Scientist: Which surface of the target does this antibody Fv cover?

Colleague: The target is a winged helix DNA-binding domain-containing protein, and the Fv lies across a patch where helices, strands and loops meet. One side is acidic, the other is basic, and threonines lie between them. The structures are models, so every effect on binding we discuss is a prediction and not a measurement.

Scientist: Here is the target sequence: MSGPLGDLDPVLTPPKRLAALAVLSNATTTDFTFLRDHLAVSDSDLSKQMAVLIDAEYVTATKSRGRGGSTTYKITRAGRNAFENHKRALERLIAG

And here is the starting Fv: VH: QVQLQESGPGLVKPSETLSLTCTVSGFSPSIKNIHWVRQAPGKGLEWLGVIKSSGITQYNTPFTSRLTISVDTSKNQFSLKLSSVTAADTAVYYCARMDNLSFVHWGQGTLVTVSS VL: EIVLTQSPDFQSVTPKEKVTITCRASQSVDDYLHWYQQKPDQSPKLLIKHATTLQSGIPSRFSGSGSGTDFTLTINSLEAEDAATYYCQQGDDKPFTFGQGTKLEIK

Here is the predicted structure of the unmutated complex.
């Protein structure tokens, strides 16, 4: 994608991933249940969206040990930078 | 378990292109990103770059003009090409899998010697 | 780029003694500091991740401490098989960088 839209991060263009990274940019860490409920998505949808963020190295995930352990997400420096860059690109787009 | 294996010619002539392959097996559906790291004989480790599942690459600054990292998903193979090599590029080359920002799995490494 | 400086570069150690290796980062890397062991002609092996977490399968004589800029790897009672070169690595910011290495030898 070239032109003004080319400055947008394709990982963060989908609203669910943008919202997830916005939560983490503010809180640094969050757990699966809170994020799922906050975004009002299914377990499988959240897992899918977070897998893309982890693949991009924007988020790390830690699972507690034992059966039924919870997942905690933490934003990385790359994730913070990507979120801020994407925000600036959106602001530029909106400002015209 | 996840296994990575580097392969390619052990000897490359100066000014030519070094070309390596990393074959991934075992835990392959969760392998999204492959990093390349090299180690000159008797020296430390140097990160070269990464390819992500999106196809996006990131390269260490000194290599941006000479390095190409790519993937063939049909073969679960990752490739590294380094053009215009000199003796300074002689090293053991590793492919590695990163998990939560640490290098958990490493290939065996393959020595590439740049010599006429 | 984040520079990691290890100390010492080299240490000759008697078995059963405690060994301490330090890694200093040129800027904070939070807890994204990891330790590797590399024996001759082998690939690096992850020992400690995120400054303090022992990797599965690594003996409990290895431990890590620190956060921010100053980190320590400790081998509580050195075994002969621990003779190797040790590297720290930061995963906080690209380019990912490694310390210059600390070579441990057995007296």
């Amino acid at each position: 994608m070239s032109g003004p839209l080319g400055d947008l991060d394709p990982v963060l263009t989908p609203p669910k991933r943008l919202a997830a990274l916005a939560v983490l940019s503010n809180a640094t860490t969050t757990d699966f249940t809170f994020l799922r409920d906050h975004l009002a998505v299914s377990d499988s949808d959240l897992s899918k969206q977070m897998a893309v963020l982890i693949d991009a190295e924007y988020v790390t995930a830690t699972k507690s040990r034992g059966r039924g352990g919870s997942t905690t997400y933490k934003i990385t420096r790359a994730g913070r930078n990507a979120f801020e860059n994407h925000k600036r690109a959106l602001e530029r787009l909106i400002a015209g | 378990q996840v296994q990575l294996q580097e392969s390619g010619p052990g000897l490359v002539k100066p000014s030519e292109t070094l070309s390596l392959t990393c074959t991934v097996s075992g835990f392959s559906p969760s392998i999204k990103n492959i990093h390349w790291v090299r180690q000159a004989p008797g020296k430390g480790l140097e990160w070269l770059g990464v390819i992500k599942s999106s196809g996006i690459t990131q390269y260490n600054t000194p290599f941006t003009s000479r390095l190409t990292i790519s993937v063939d998903t049909s073969k679960n193979q990752f490739s590294l090409k380094l053009s215009s090599v000199t003796a300074a590029d002689t090293a053991v080359y590793y492919c590695a899998r990163m998990d939560n920002l640490s290098f958990v799995h490493w290939g065996q490494g393959t020595l590439v010697t740049v010599s006429s | 780029e984040i520079v990691l400086t290890q100390s010492p570069d080299f240490q000759s150690v008697t078995p059963k003694e405690k060994v301490t290796i330090t890694c200093r980062a040129s800027q904070s890397v939070d807890d994204y500091l990891h330790w590797y062991q590399q024996k001759p002609d082998q690939s690096p092996k992850l020992l400690i991740k995120h400054a303090t977490t022992l990797q599965s399968g690594i003996p409990s004589r290895f431990s890590g401490s620190g956060s921010g800029t100053d980190f320590t790897l400790t081998i509580n009672s050195l075994e002969a098989e621990d003779a190797a070169t040790y590297y720290c690595q930061q995963g906080d910011d690209k380019p990912f960088t490694f310390g210059q290495g600390t070579k441990l030898e057995i007296k």

How do they fit together?

Colleague: I use H: and L: for the binder's heavy and light chains, and no prefix for the target. Numbering is sequential along each chain and follows no antibody scheme.

On the acidic side, H:Asn33 and H:His35 hydrogen bond to Glu57, which also forms salt bridges with H:Lys52 and L:Lys94. H:Lys32 and H:Ser53 meet Asp55. In the middle, H:Asn100 and H:Leu101 rest against Thr60. On the basic side, L:Asp30, L:Asp31 and L:Tyr32 engage Lys74, while L:Asp92 and L:Asp93 meet Arg77.

Scientist: What happens on changing H:asparagine 33 to phenylalanine?

Colleague: That is expected to reduce affinity greatly. In CDR-H1, the asparagine hydrogen bonds to Glu57 and the backbone of Asp55. A phenyl ring cannot make those bonds and needs more room, which probably suits this polar spot poorly. The variant cannot be placed reliably on the target, so its contacts are unknown. The start remains the running best.

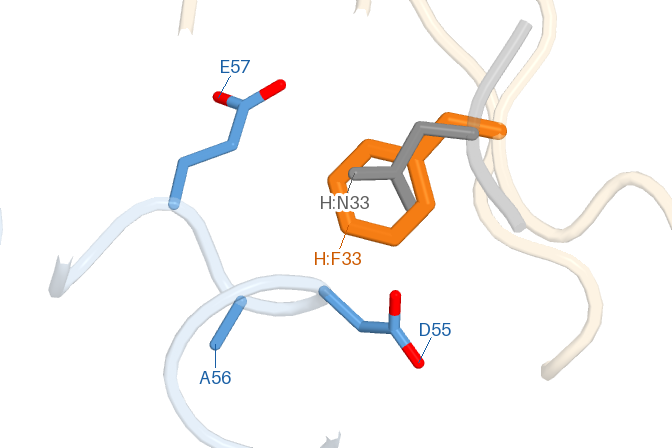
H:asparagine 33 to phenylalanine, with the old side chain gray, the new one orange, and target residues Asp55, Ala56 and Glu57 blue. Dashes in these pictures mark polar contacts in a single prediction; the text goes by what most predictions agree on, which may be fewer bonds.

Scientist: What about L:aspartate 92 to serine?

Colleague: The edit is expected to reduce affinity, so it is dropped. This CDR-L3 aspartate lies against Arg77 and forms a salt bridge with it, whereas the short, neutral serine only grazes it. L:Asp93 picks up a bridge to Arg77 and some packing appears elsewhere, but H:Asn33 loses its hydrogen bond to Glu57. Apparently the gains do not repay the losses.

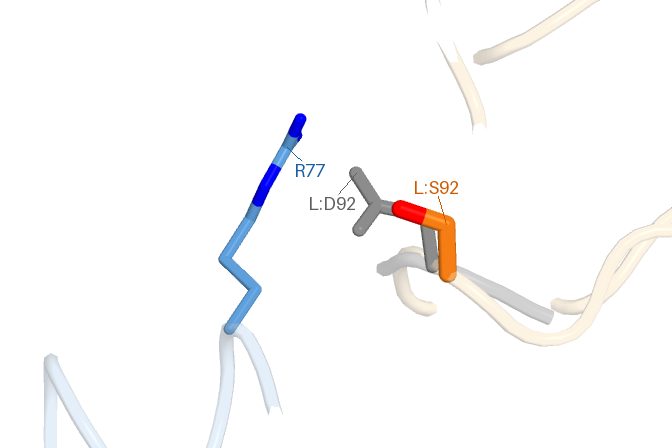
L:aspartate 92 to serine, shown with the target's Arg77.

Scientist: And H:serine 53 to isoleucine?

Colleague: This one is expected to enhance affinity, and it becomes the running best. The CDR-H2 serine hydrogen bonds to Asp55, while the isoleucine finds no consistent partner in this model. H:Leu101 gains packing against Glu57, but H:Asn33 and H:Lys52 lose their bonds to the target backbone. These contacts do not readily explain the improvement.

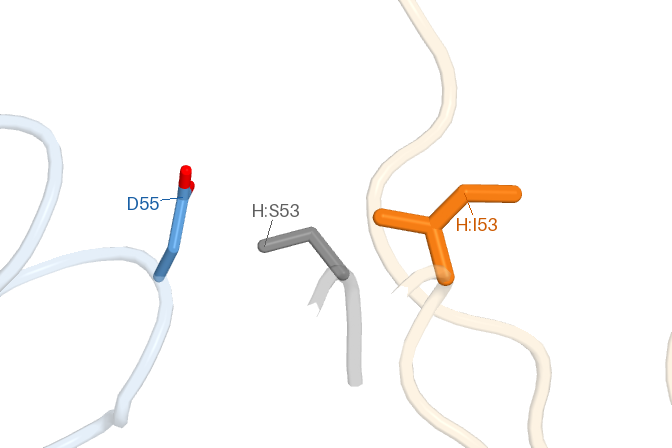
H:serine 53 to isoleucine, shown with the target's Asp55.

Scientist: With that isoleucine in place, how does L:tyrosine 32 to arginine fare?

Colleague: Predicted affinity is about the same, and the tyrosine stays. In the running best, this CDR-L1 ring lies against Thr60 and Lys74 and hydrogen bonds to Thr60. Arginine bonds to the backbone of Ile75 instead, but brings its positive charge close to that of Lys74. The new bond may roughly offset the repulsion and lost contacts.

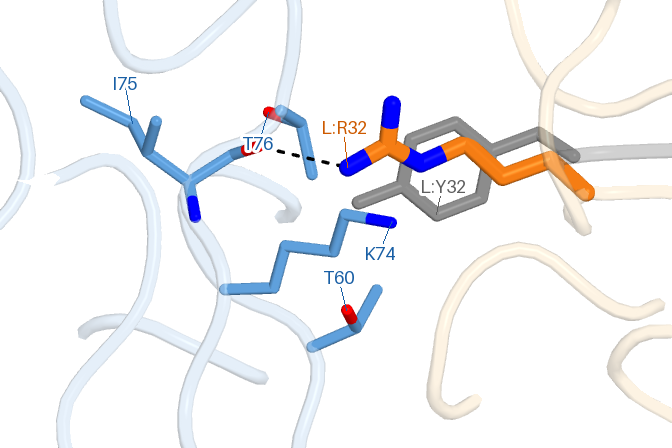
L:tyrosine 32 to arginine, with target residues Thr60, Lys74, Ile75 and Thr76.

Scientist: Suppose a variant combines H:isoleucine 31 to threonine with H:leucine 101 to methionine.

Colleague: Together they are expected to enhance affinity, and both join the running best. H:Ile31 in CDR-H1 has no lasting target contact, and threonine only brushes Asp55. In CDR-H3, methionine sits against Glu57, Thr60 and Thr76, just as leucine does. Its flexible, unbranched chain may fit them more closely, or threonine may suit the polar edge better. Since the edits arrive together, neither can take the credit.

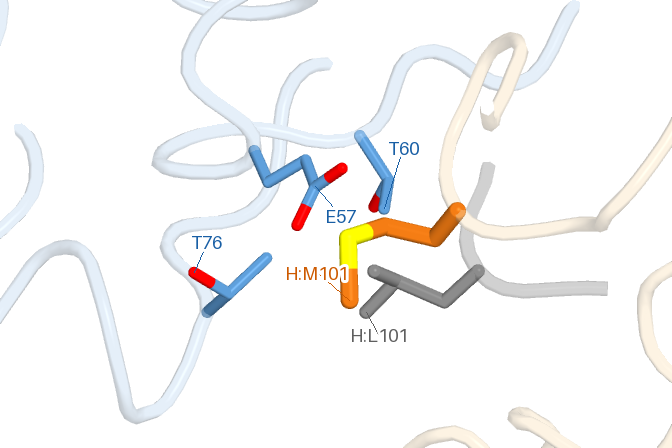
H:leucine 101 to methionine, with target residues Glu57, Thr60 and Thr76.

Scientist: What of H:asparagine 100 to alanine together with L:tyrosine 32 to glutamine?

Colleague: That pair is expected to reduce affinity sharply, and neither edit is kept. H:Asn100 in CDR-H3 rests on Thr60 and hydrogen bonds to the backbone of Ala61, in a target strand. L:Tyr32 covers Thr60, Lys74 and Thr76. Alanine has no side-chain amide for that bond, and glutamine lacks the broad ring. Either loss could matter, but the model yields no trustworthy arrangement of the complex to inspect.

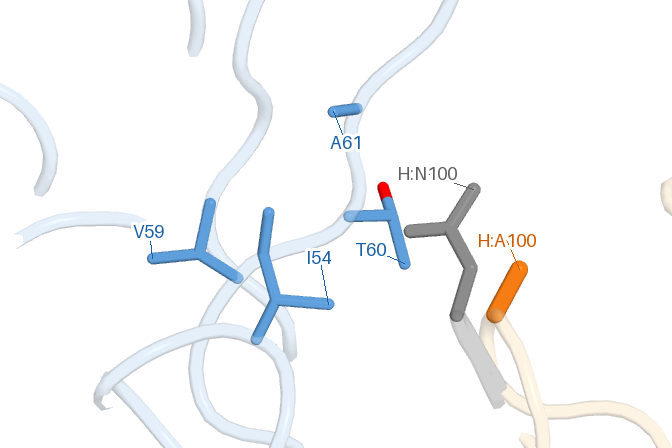
H:asparagine 100 to alanine, with target residues Ile54, Val59, Thr60 and Ala61.

Scientist: How about H:histidine 35 to proline with L:aspartate 93 to threonine?

Colleague: A large reduction in affinity is expected, so the running best stands. The CDR-H1 histidine touches Glu57 and hydrogen bonds to it, while proline makes no stable contact. In CDR-L3, the aspartate's salt bridge to Arg77 gives way to a glancing touch. H:Lys32, H:Asn33 and H:Ile53 also lose contacts that the running best now makes with Asp55 and Ala56, although L:Tyr32 and L:Lys94 gain polar ones elsewhere. Proline may distort the nearby backbone, but this variant cannot separate the edits.

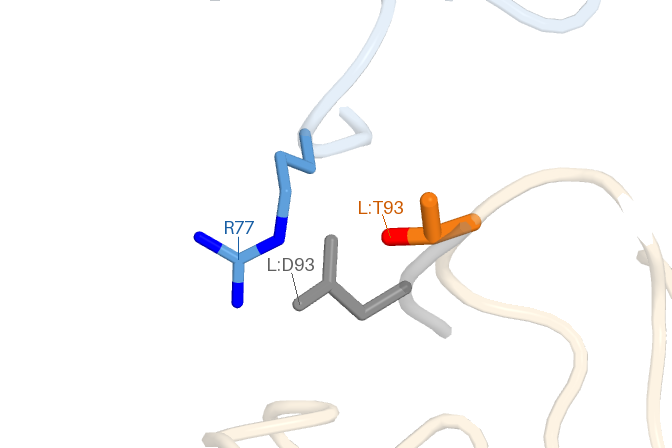
L:aspartate 93 to threonine, shown with the target's Arg77.

Scientist: And H:asparagine 100 to methionine with L:aspartate 93 to glutamine?

Colleague: These are expected to reduce affinity greatly too, and both are set aside. Methionine reaches Ile54, Thr60 and Ala61 but gives up the backbone hydrogen bond. Glutamine stays against Arg77 without the salt bridge, and L:Tyr32 loses its packing against Thr60. Packing alone seems a poor substitute for the polar interactions, though each edit's share is unknown.

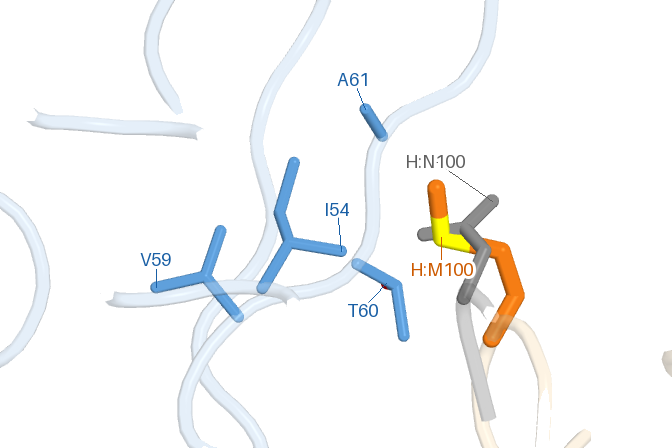
H:asparagine 100 to methionine, with target residues Ile54, Val59, Thr60 and Ala61.

Scientist: What comes of H:histidine 35 to tyrosine plus L:aspartate 92 to glutamate?

Colleague: The combination is expected to reduce affinity and is not carried forward. Tyrosine still touches and hydrogen bonds to Glu57, and glutamate keeps the bridge to Arg77 while adding packing. L:Lys94 gains a bridge to Glu57, but H:Asn33 loses its bond to the backbone of Ala56. Both replacements are larger and may nudge their neighbors out of place, though the contacts give no clear cause.

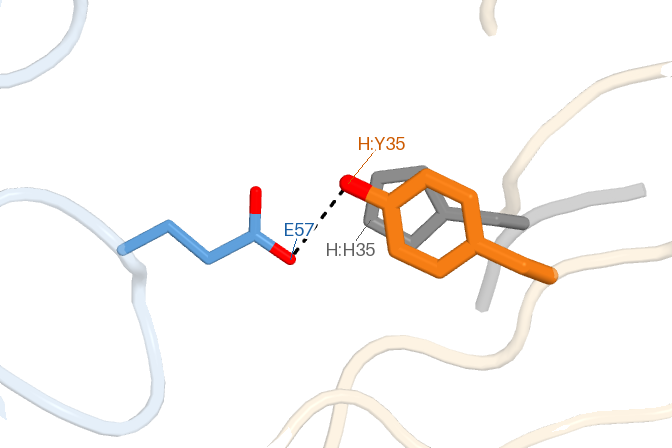
H:histidine 35 to tyrosine, shown with the target's Glu57.

Scientist: What does L:aspartate 93 to threonine do alone?

Colleague: It is expected to leave affinity essentially unchanged, and the running best keeps its aspartate. Threonine stays against Arg77 and trades the salt bridge for a hydrogen bond, which may suffice with L:Asp92 still next door. That points to H:Pro35 as the likely source of the large predicted loss when the two are combined.

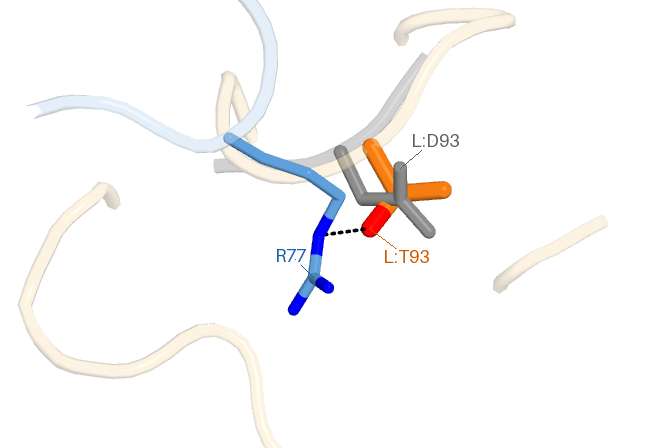
L:aspartate 93 to threonine, with target residue Arg77.

Scientist: And H:histidine 35 to arginine?

Colleague: Expect a steep reduction in affinity, so the histidine stays. A positive charge might seem a natural partner for Glu57, but arginine is much longer and probably cannot reproduce the compact ring's packing and hydrogen bond. That is an inference, because no dependable bound structure emerges for this variant.

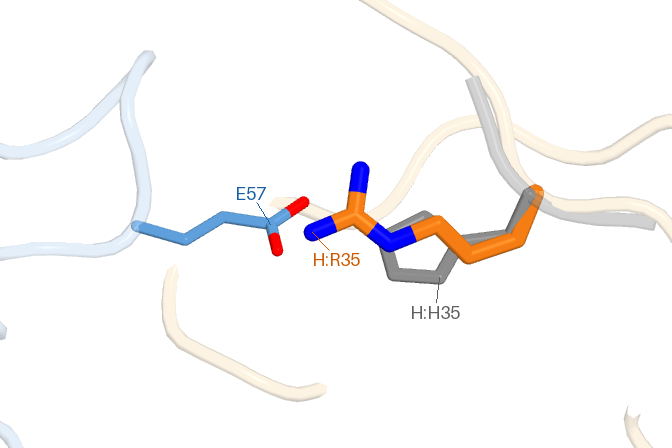
H:histidine 35 to arginine, laid onto the earlier design's pose, with the target's Glu57.

Scientist: How does H:serine 54 to glycine turn out?

Colleague: It is expected to enhance affinity greatly, making this variant the running best. The CDR-H2 serine rests against Pro10 in a target loop, and glycine hardly reaches it, so added contact is not the explanation. Glycine allows backbone angles that other residues disfavor, and it may relax the loop or relieve crowding near Pro10.

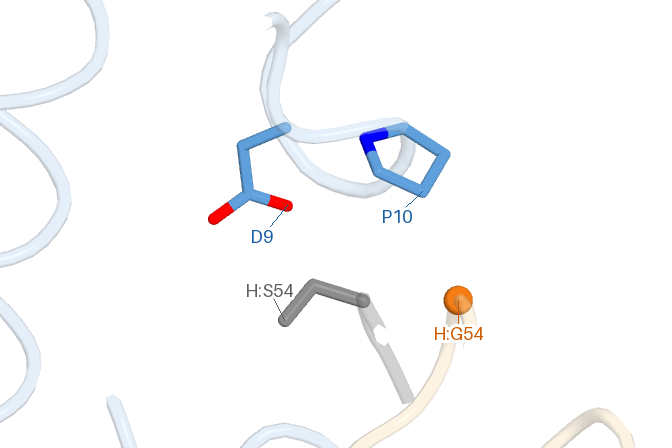
H:serine 54 to glycine, with target residues Asp9 and Pro10.

Scientist: On that background, what about H:glutamine 58 to glutamate?

Colleague: No appreciable change in affinity is expected, and the edit is left out. Neither side chain holds a contact with the target from this CDR-H2 position, so the added charge presumably has little to act on.

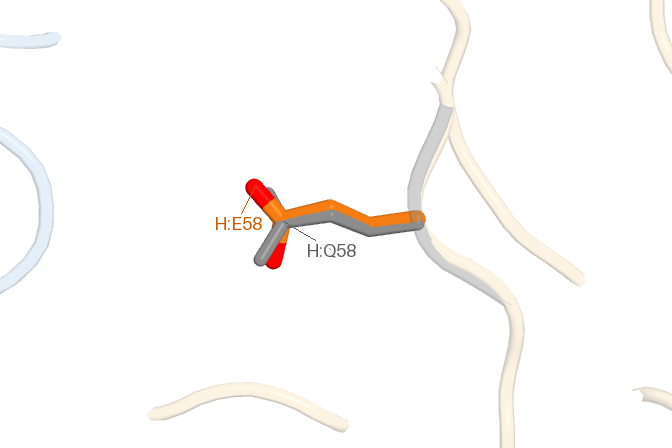
H:glutamine 58 to glutamate, with no target residue near enough to be drawn.

Scientist: And L:tyrosine 32 to phenylalanine?

Colleague: Expected affinity holds about level, so the running best is unchanged. Here the tyrosine lies against Thr60 and Thr76 and hydrogen bonds to the backbone of Ile75. Phenylalanine loses that bond, keeps the packing and also meets Lys74. The hydroxyl therefore looks dispensable.

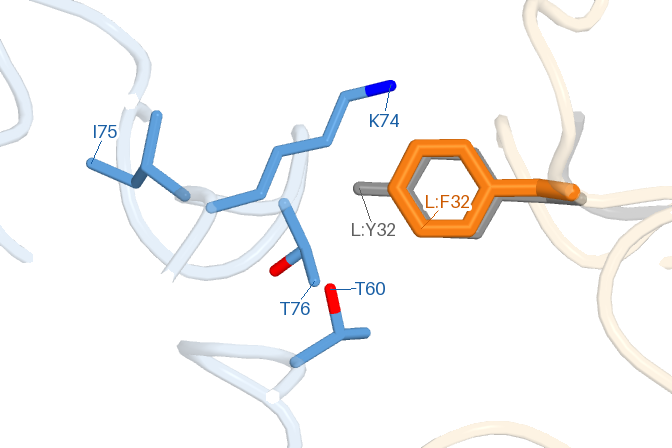
L:tyrosine 32 to phenylalanine, with target residues Thr60, Lys74, Ile75 and Thr76.

Scientist: What about H:histidine 35 to alanine?

Colleague: That edit is expected to reduce affinity severely and is not kept. A methyl group cannot supply the histidine's hydrogen bond to Glu57 and probably leaves a gap where the ring sits. The variant's placement is too uncertain to describe new contacts.

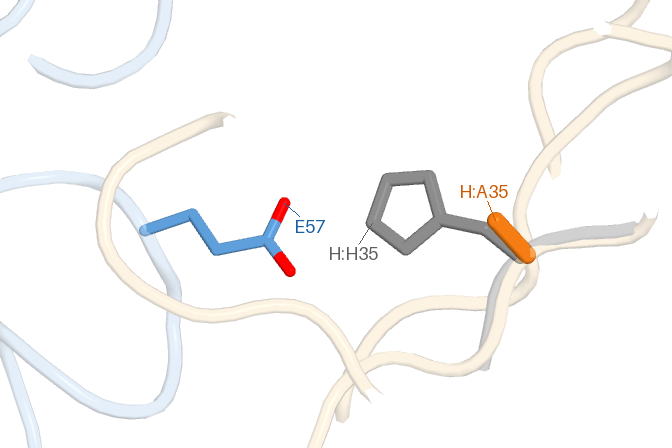
H:histidine 35 to alanine, laid onto the earlier design's pose, with the target's Glu57.

Scientist: Which design ranks highest overall?

Colleague: The one carrying H:Thr31, H:Ile53, H:Gly54 and H:Met101, with the light chain unchanged: VH: QVQLQESGPGLVKPSETLSLTCTVSGFSPSTKNIHWVRQAPGKGLEWLGVIKIGGITQYNTPFTSRLTISVDTSKNQFSLKLSSVTAADTAVYYCARMDNMSFVHWGQGTLVTVSS VL: EIVLTQSPDFQSVTPKEKVTITCRASQSVDDYLHWYQQKPDQSPKLLIKHATTLQSGIPSRFSGSGSGTDFTLTINSLEAEDAATYYCQQGDDKPFTFGQGTKLEIK

Together these edits are expected to enhance affinity greatly over the start, and the interface is modeled with confidence. In this complex H:Ile53 nestles against Val11, Asp55 and Ala56, H:Lys32 forms a salt bridge with Asp55, and H:Lys52 hydrogen bonds to Tyr58.

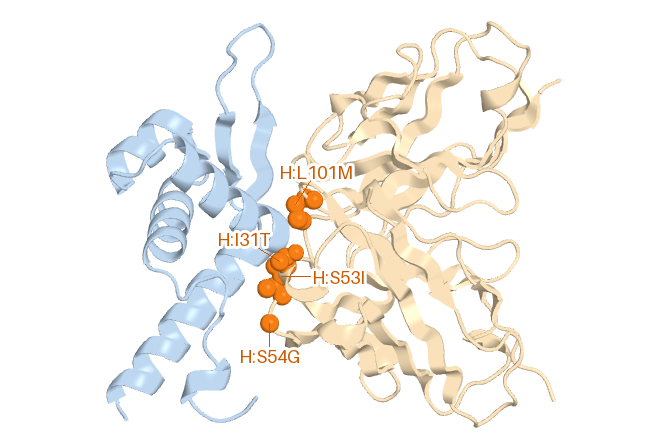
The whole final complex, with the target pale blue, the binder pale orange, and side chains that differ from the start as orange spheres.

Scientist: So what does this target want from a binder?

Colleague: Around Glu57, the predictions favor compact hydrogen bonding side chains, namely H:Asn33 and H:His35. In the middle, they favor H:Asn100 bonding to the backbone of Ala61 and H:Met101 covering Thr60 and Thr76, though the evidence for both comes from paired edits. Near Pro10 and Val11, they favor hydrophobic H:Ile53 followed by H:Gly54.

On the basic side, they favor an acidic L:Asp92 facing Arg77. L:Asp30 and L:Asp31 pair with Lys74, although no variant tests them. There is some latitude, with phenylalanine or arginine tolerated at L:32, threonine at L:93 and glutamate at H:58.

The predictions argue against a bulky nonpolar ring at H:33, against shrinking or lengthening H:His35, and against removing the charge at L:92. A complementary charge or extra packing seems to help little when it disturbs a well-placed hydrogen bond.